# Tuning an antibody Fv against a YolD-like protein

The surface this antibody covers has two parts: a helical stretch rich in charged side chains, and a neighboring hydrophobic patch formed by a loop and the end of the chain. It belongs to a YolD-like family protein from Halanaerobiaceae. All structures and binding effects described here are computed, and none has been measured.

Target sequence: MLKDRGNKKWTGLMLTEHRKALRKIWEHRNDIDKPVLDEQQLERLDILIKEAIRDQFKVKMVYYDQRRLYELEGKVSIKGSSLYLDNKSLDKDNIIDLVLI

Starting Fv: VH: DVQLQESGPSLVKPSQTLSLTCSVTGDSEDVAILSWIRKFPGNRLEYMGYVIVDGDTYYNPSLKSRISITRDTSKNQYYLDLNSVTTEDTATYYCANYLLYYWGQGTLVTVSA VL: DIVLTQSPATLSVTPGNSVSLSCRASQSVEDYLHWYQQKSHESPRLLIKYATKLQSGIPSRFSGSGSGTDFTLSINSVETEDFGMYFCQQSFNRPKTFGGGTKLEIK

Here is the predicted structure of the unmutated complex.
């Protein structure tokens, strides 16, 4: 598909810093802000984590990491003060949603 | 916002299989693990078991090999089969989510000759 | 199985008075103890979860206390709509078990 590149002024002004800025915008084009959960949503997550660990259920979760949401599955565990999904360390504050499966 | 509804026969003869259906409507992800509970005459409640999304089950040892809980994910339906029933299996049967936050209305099943 | 013993079996009360219902577990269930109300021809309704947490939509006259083996459901200023059966339920070990219930009736 042919794009009209009638902006020669824009091309002629592409400095090294400008090129870095464009690259940075492209890299974050799908970034989102972290969803904010209310008290009832946080309580629900705490309960589901307790029950999943207790009865060794698998969970499906929505996890926030580096400006993006991911859907993860696995078994939740606690080792010391750290929360894990299978063998992967998680930050509990980044769990956005969770269901037992 | 989820709704559960039990259905099936209200009368079963001894030695037959009691078969019930639980239909789930609404936000079915909140009912990924479906439980069956029964209430006997005299107000005793018994947790019967559950089925998870993969089809794996947990059954109360008191029911041993008599119970089967299954699911049909395409219909959002769950099934309870209780084999070789006696009059002692007369109860109101409920389906509920795992946390027991959402309950169906219950269905009375009488086992009588 | 973990046995839950509820007392008293029947509790007669005049509306406006306060009551306490007891549930005792045969072993520690930590805070994995929940309270349900069941009126005639209705399904159980969750009142209190994890010993002390009031379920959304339940009046604040209901409260729970205790941990381990001894638990109490309290109803301040009982209303006529509160009469019915009350069950405790533990989720600490499988199978989940219920108490035998307390019938709350008008005096």
């Amino acid at each position: 598909m042919l794009k009209d590149r009638g902006n020669k002024k824009w091309t002629g002004l592409m400095l090294t810093e400008h090129r870095k800025a464009l690259r940075k915008i492209w890299e974050h084009r799908n970034d989102i802000d972290k969803p904010v959960l209310d008290e009832q949503q946080l309580e629900r997550l705490d309960i589901l984590i307790k029950e999943a660990i207790r009865d060794q259920f698998k969970v499906k979760m929505v996890y926030y990491d580096q400006r993006r949401l991911y859907e993860l599955e696995g078994k939740v565990s606690i080792k010391g003060s750290s929360l894990y999904l299978d063998n992967k360390s998680l930050d509990k504050d980044n769990i956005i949603d969770l269901v037992l499966i | 916002d989820v709704q559960l509804q039990e259905s099936g026969p209200s009368l079963v003869k001894p030695s037959q299989t009691l078969s019930l259906t639980c239909s789930v409507t609404g936000d079915s992800e909140d009912v990924a693990i479906l439980s069956w509970i029964r209430k006997f005459p005299g107000n005793r409640l018994e947790y019967m078991g559950y089925v998870i999304v993969d089809g794996d089950t947990y059954y109360n040892p008191s029911l041993k090999s008599r119970i089967s809980i299954t699911r049909d994910t395409s219909k959002n339906q769950y099934y309870l089969d209780l084999n070789s029933v006696t009059t002692e299996d007369t109860a109101t049967y409920y389906c509920a989510n795992y946390l027991l936050y959402y309950w169906g209305q219950g269905t009375l099943v009488t086992v009588s000759a | 199985d973990i046995v839950l013993t509820q007392s008293p079996a029947t509790l007669s009360v005049t509306p406006g008075n306060s009551v306490s219902l007891s549930c005792r577990a045969s072993q520690s269930v930590e805070d994995y103890l929940h309270w349900y109300q069941q009126k005639s021809h209705e399904s159980p309704r969750l009142l209190i979860k994890y010993a002390t947490k009031l379920q959304s939509g339940i009046p604040s006259r209901f409260s729970g206390s205790g941990s381990g083996t001894d638990f109490t459901l309290s109803i301040n200023s009982v209303e006529t709509e509160d009469f019915g059966m009350y069950f405790c339920q533990q989720s600490f070990n499988r199978p989940k078990t219920f108490g035998g219930g307390t019938k709350l009736e008008i005096k």

Antibody residues are marked HC (heavy chain) or LC (light chain) and numbered sequentially along each chain, without an antibody numbering scheme. Each step makes one or more swaps in the reference, the best design so far, and compares the result with it.

## Step 1: LC p.Phe92Tyr

LC Phe92, in CDR-L3, lies against target Arg54 and hydrogen-bonds to it through the backbone. The swap to tyrosine is predicted to be harmless but no help, so the reference stays. Both contacts survive, probably because the ring and backbone are unchanged and the added hydroxyl finds no partner.

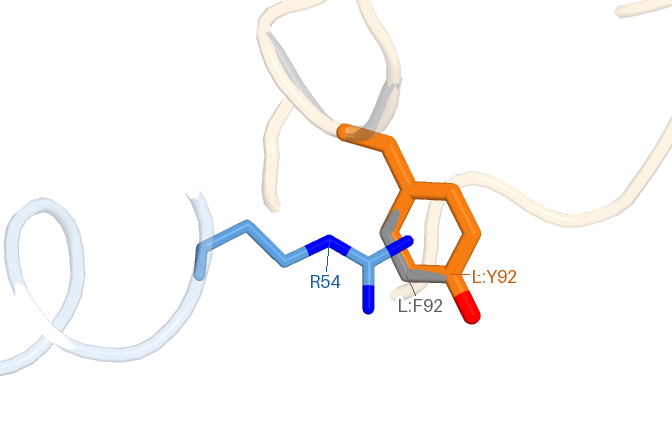
LC p.Phe92Tyr beside target Arg54, with the old binder laid onto the new pose; in close-ups the old side chain is gray, the new one orange and target residues blue. Dashes in these pictures mark polar contacts in a single prediction; some don't hold up in repeat predictions, and the text doesn't count them.

## Step 2: HC p.Ala32Asn

HC Ala32, in CDR-H1, only grazes target Leu100. With asparagine here, the design is predicted to bind more tightly and becomes the reference.

HC Asn32 hydrogen-bonds to the backbone of Leu100. A strand can expose backbone groups that an amide satisfies and a methyl cannot, which likely explains the gain. Elsewhere, HC Ile52 now meets target Ile101, and LC Ser91 hydrogen-bonds to target Glu51.

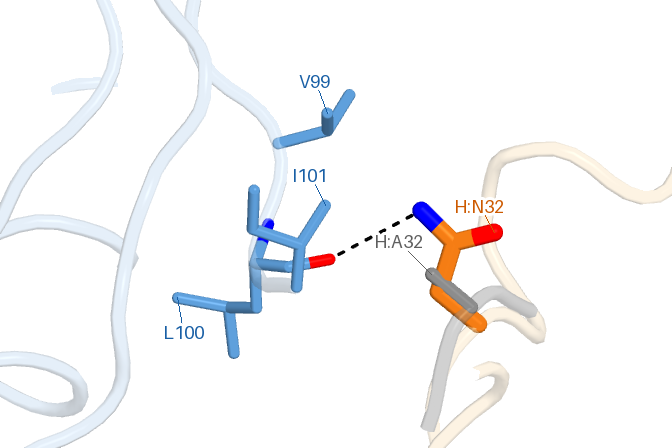
HC p.Ala32Asn with target Val99, Leu100 and Ile101.

## Step 3: LC p.Arg94Lys

LC Arg94, in CDR-L3, rests on target Asp55 and forms a salt bridge with it. Lysine leaves predicted binding about the same, and the swap is not kept.

LC Lys94 hardly reaches Asp55. Target Ile101 trades HC Ile52 for HC Asn32 and Val53, while the contacts of HC Leu99 with target Ile47 and LC Ser91 with target Glu51 lapse. The salt bridge appears dispensable.

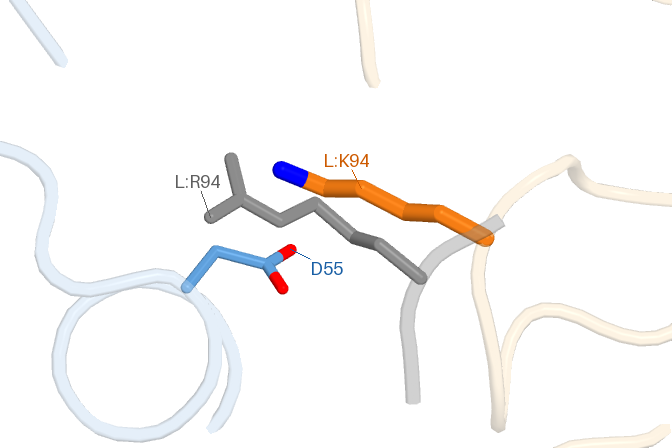
LC p.Arg94Lys with target Asp55.

## Step 4: LC p.Tyr32His

LC Tyr32, in CDR-L1, lies against target Lys50 and Arg54. Histidine is computed to be highly unfavorable, and the reference stands.

The variant has no reliable pose from which to read contacts. Plausibly, a smaller, more polar ring is a poorer surface for those long, positively charged side chains.

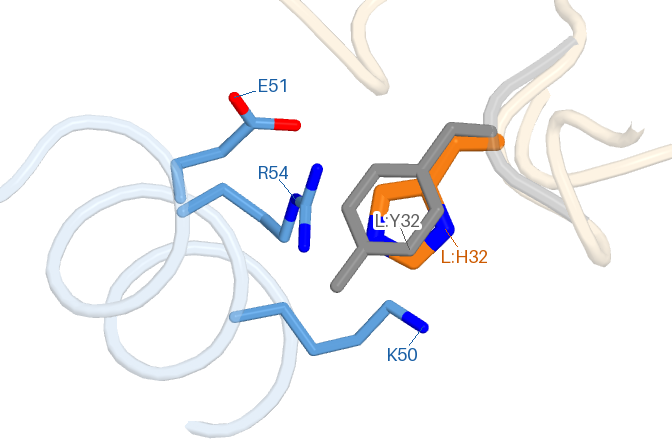
LC p.Tyr32His laid onto the earlier design's pose, with target Lys50, Glu51 and Arg54.

## Step 5: LC p.Asp31Met, p.Ser91Asp and p.Phe92Trp

LC Asp31 forms a salt bridge with target Lys50, LC Ser91 hydrogen-bonds to target Glu51, and LC Phe92 contacts target Arg54. With all three replaced, the design is expected to be a far weaker binder and is dropped.

No dependable pose emerges. Losing a salt bridge, placing an acid near Glu51 and enlarging a ring could each contribute, but their effects cannot be separated.

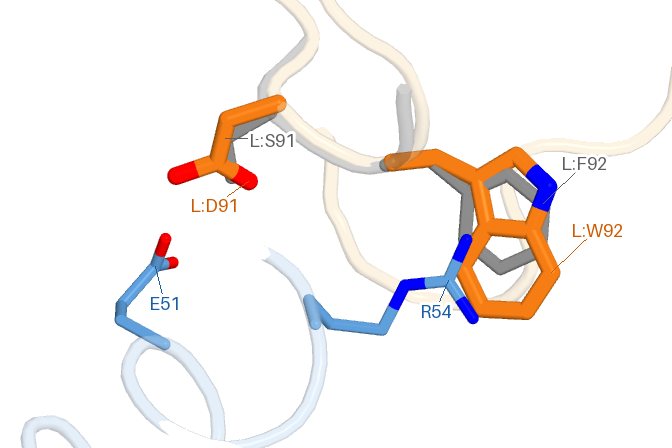
LC p.Phe92Trp and p.Ser91Asp laid onto the earlier design's pose, with target Glu51 and Arg54.

## Step 6: HC p.Glu29Lys

HC Glu29, in CDR-H1, makes no consistent contact with the target. When it becomes lysine, the modelled interface improves, and this design takes over as the reference.

HC Lys29 forms a salt bridge with target Asp97 and leans on target Val99, though it also nears the like charge of target Arg44. The gain could come from these new contacts or from removing an acid from the neighborhood of Asp97.

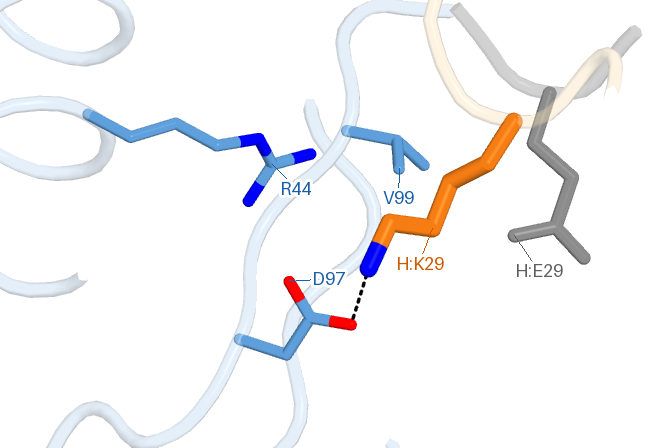
HC p.Glu29Lys with target Arg44, Asp97 and Val99.

## Step 7: HC p.Lys29Leu

This swap replaces the lysine that reaches target Asp97 and Val99 and sits near Arg44. Leucine is predicted to be harmless, though no better, so lysine stays.

HC Leu29 just brushes Val99, and HC Ile52 loses target Ile101. Since the salt bridge goes at no clear cost, removing glutamate may have mattered most in step 6. Alternatively, relief from repulsion by Arg44 may offset the loss.

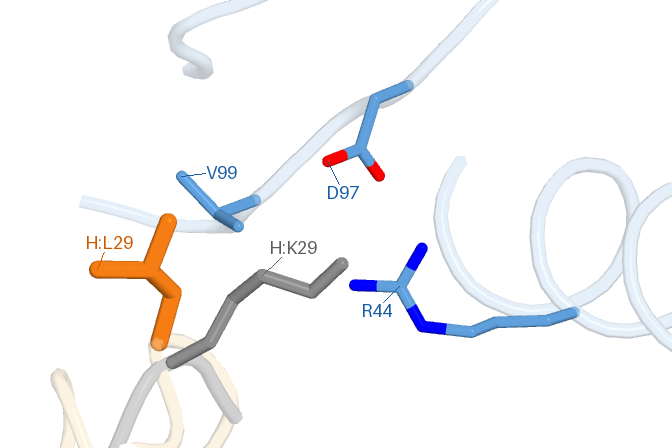
HC p.Lys29Leu with target Arg44, Asp97 and Val99.

## Step 8: LC p.Tyr32Trp, p.Lys53Leu and p.Arg94Lys

LC Tyr32 lies against target Lys50 and Arg54, LC Lys53 in CDR-L2 skims target Glu43, and LC Arg94 pairs with target Asp55. The combined variant is expected to be a stronger binder, and all three swaps enter the reference.

LC Trp32 spans Lys50, Glu51 and Arg54, while LC Leu53 has no stable contact and LC Lys94 scarcely touches Asp55. The contacts of HC Ile52 with target Ile101, HC Leu99 with target Ile47 and LC Ser91 with target Glu51 disappear. A broader ring is an attractive explanation, given the histidine result and the neutrality of Lys94 alone, but no variant isolates it.

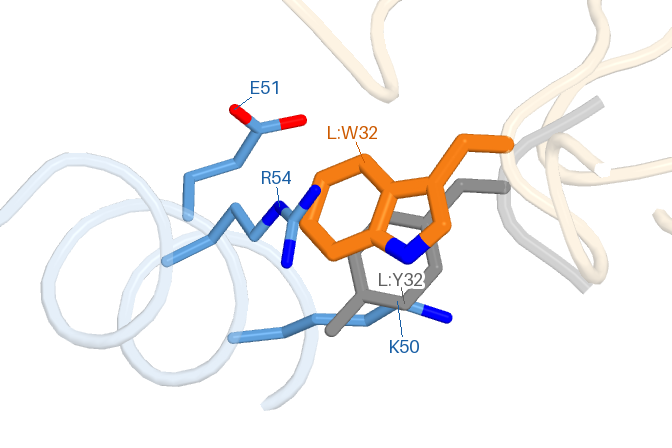
LC p.Tyr32Trp with target Lys50, Glu51 and Arg54.

## Step 9: LC p.Asp31Arg

LC Asp31, in CDR-L1, is the salt-bridge partner of target Lys50. Reversing its charge is predicted to be harmful, so aspartate is retained. LC Arg31 finds no lasting contact, as one might expect of a positive side chain facing a lysine.

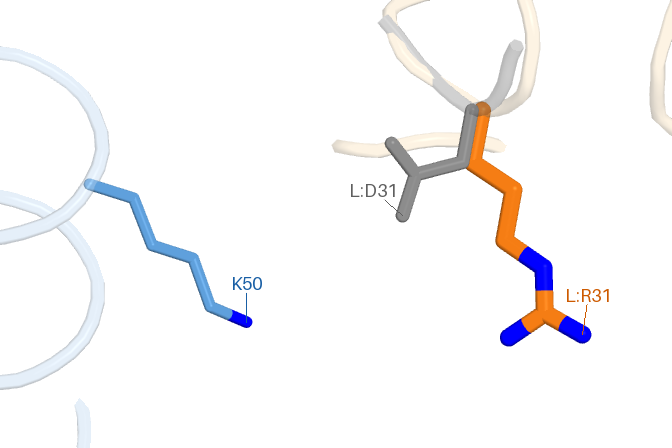
LC p.Asp31Arg with target Lys50.

## Step 10: HC p.Asp30Ala

HC Asp30, in CDR-H1, forms a salt bridge with target Arg44. The alanine variant is predicted to bind more weakly and is set aside.

HC Ala30 makes no steady contact, and neighboring HC Lys29 moves away from target Arg44, Asp97 and Val99. The aspartate may therefore help position this part of the loop as well as pair a charge.

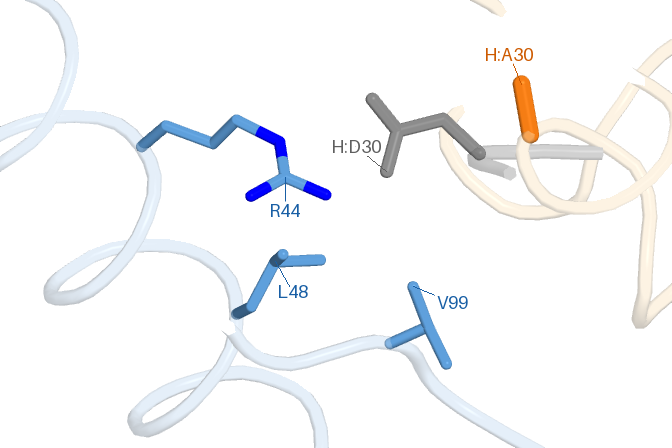
HC p.Asp30Ala with target Arg44, Leu48 and Val99.

## Step 11: HC p.Ile33Trp

HC Ile33, in CDR-H1, nestles among target Phe57, Leu100 and Ile101. Tryptophan is computed to be unfavorable, leaving the reference unchanged.

HC Trp33 keeps those partners and adds a hydrogen bond to the Ile101 backbone. However, HC Tyr50 and Ile52 lose target Phe57, and HC Tyr98 no longer rests on target Asp55. The bulky ring seems to gain its own contacts at its neighbors' expense.

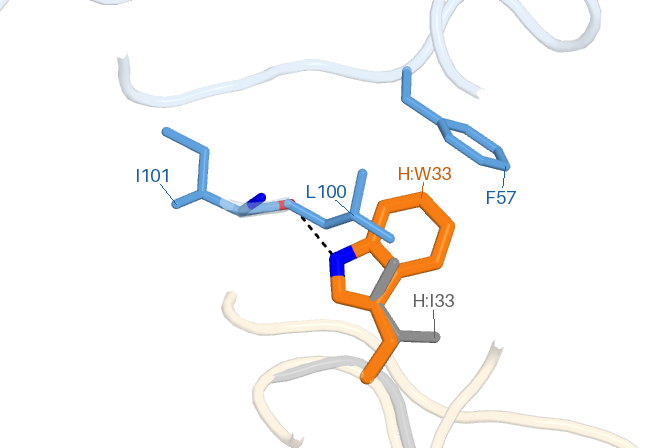
HC p.Ile33Trp with target Phe57, Leu100 and Ile101, the old binder laid onto the new pose.

## Step 12: LC p.Tyr50Ser

LC Tyr50, in CDR-L2, covers target Ile47 and Lys50 and hydrogen-bonds to target Glu51. With serine, the modelled interface deteriorates sharply, and the swap is discarded.

LC Ser50 makes only glancing contact with Ile47 and Lys50, and new packing of LC Lys49 and Leu53 on target Glu43 does not compensate. Serine keeps a hydroxyl but apparently lacks the reach and surface of the ring.

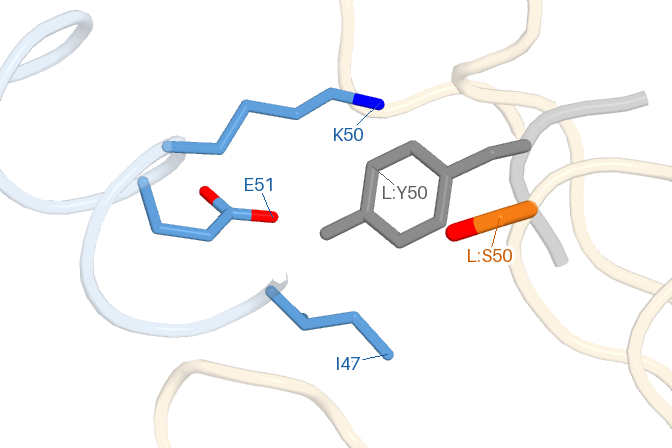
LC p.Tyr50Ser with target Ile47, Lys50 and Glu51.

## Step 13: HC p.Tyr98Met, HC p.Leu99Phe and LC p.Asn93Arg

In CDR-H3, HC Tyr98 hydrogen-bonds to target Asp55 and lies against Asp55 and Phe57, while HC Leu99 touches target Glu51. LC Asn93 hydrogen-bonds to target Arg54. Together the swaps are predicted to be very harmful, and none is kept.

The pose is too uncertain to interpret. Methionine lacks the hydroxyl, phenylalanine adds bulk and arginine could repel Arg54, but no single swap can be blamed.

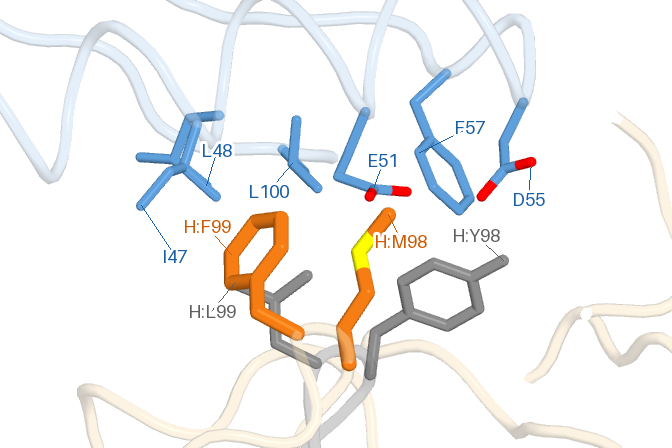
HC p.Tyr98Met and p.Leu99Phe with target Ile47, Leu48, Glu51, Asp55, Phe57 and Leu100.

## Step 14: HC p.Ile33Ala

This step returns to the isoleucine set among target Phe57, Leu100 and Ile101. With alanine, the design is predicted to bind much more weakly, so isoleucine remains.

HC Ala33 loses steady contact with the patch, and HC Val53 lets go of Ile101, although LC Leu53 picks up target Glu43. Read alongside step 11, this suggests a site that alanine underfills and tryptophan crowds.

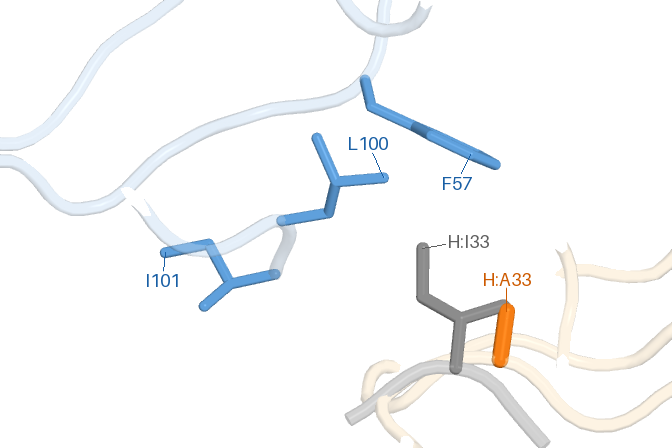
HC p.Ile33Ala with target Phe57, Leu100 and Ile101.

## Step 15: LC p.Tyr50Val

Valine replaces the tyrosine that contacts target Ile47, Lys50 and Glu51. The result is expected to be a much weaker binder and is not carried forward.

LC Val50 retains only Ile47. The pose shifts, breaking the LC Asp31 salt bridge to target Lys50 and the LC Asn93 hydrogen bond to target Arg54. With the serine result, this implies that neither a small hydroxyl nor a small hydrophobe can stand in for tyrosine.

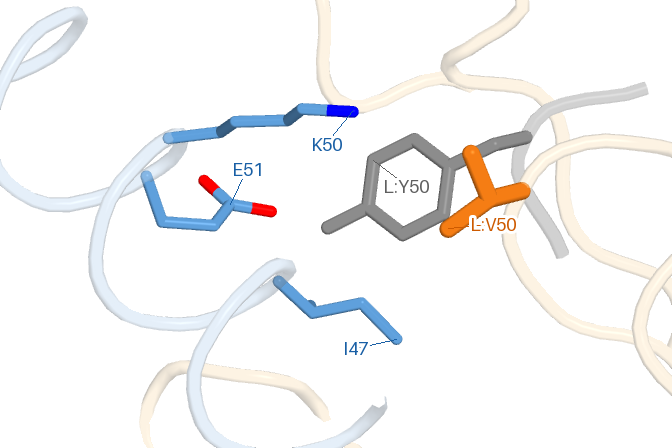
LC p.Tyr50Val with target Ile47, Lys50 and Glu51.

## The resulting design

The best design is the reference from step 8, carrying HC p.Glu29Lys and p.Ala32Asn with LC p.Tyr32Trp, p.Lys53Leu and p.Arg94Lys. It is predicted to bind far more tightly than the starting Fv, with a confidently modelled interface.

Final Fv: VH: DVQLQESGPSLVKPSQTLSLTCSVTGDSKDVNILSWIRKFPGNRLEYMGYVIVDGDTYYNPSLKSRISITRDTSKNQYYLDLNSVTTEDTATYYCANYLLYYWGQGTLVTVSA VL: DIVLTQSPATLSVTPGNSVSLSCRASQSVEDWLHWYQQKSHESPRLLIKYATLLQSGIPSRFSGSGSGTDFTLSINSVETEDFGMYFCQQSFNKPKTFGGGTKLEIK

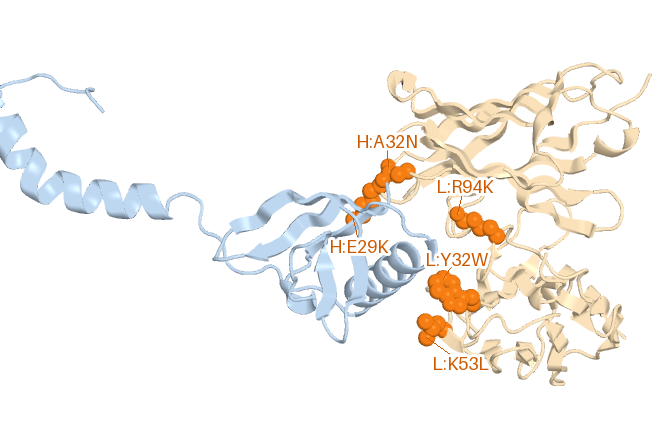
The whole final complex, with the target pale blue, the binder pale orange and side chains that differ from the start as orange spheres.

## What this target wants from a binder

On the helical surface, the predictions favor large aromatic residues: tyrosine at LC 50 against target Ile47, Lys50 and Glu51, and tryptophan or tyrosine at LC 32 against Lys50 and Arg54. They also favor aspartates at LC 31 and HC 30, facing target Lys50 and Arg44. HC Tyr98 and LC Asn93 add hydrogen bonds to target Asp55 and Arg54, though neither was tested alone.

On the hydrophobic patch of target Phe57, Leu100 and Ile101, they favor a medium-sized isoleucine at HC 33, supported by CDR-H2, and an asparagine at HC 32 that reaches the Leu100 backbone. HC 29 accepts lysine or leucine, and LC 92 and LC 94 tolerate conservative swaps.

The predictions argue against shrinking the aromatic residues at LC 32 and LC 50, removing either aspartate, leaving glutamate at HC 29 near target Asp97, and making HC 33 much larger or smaller.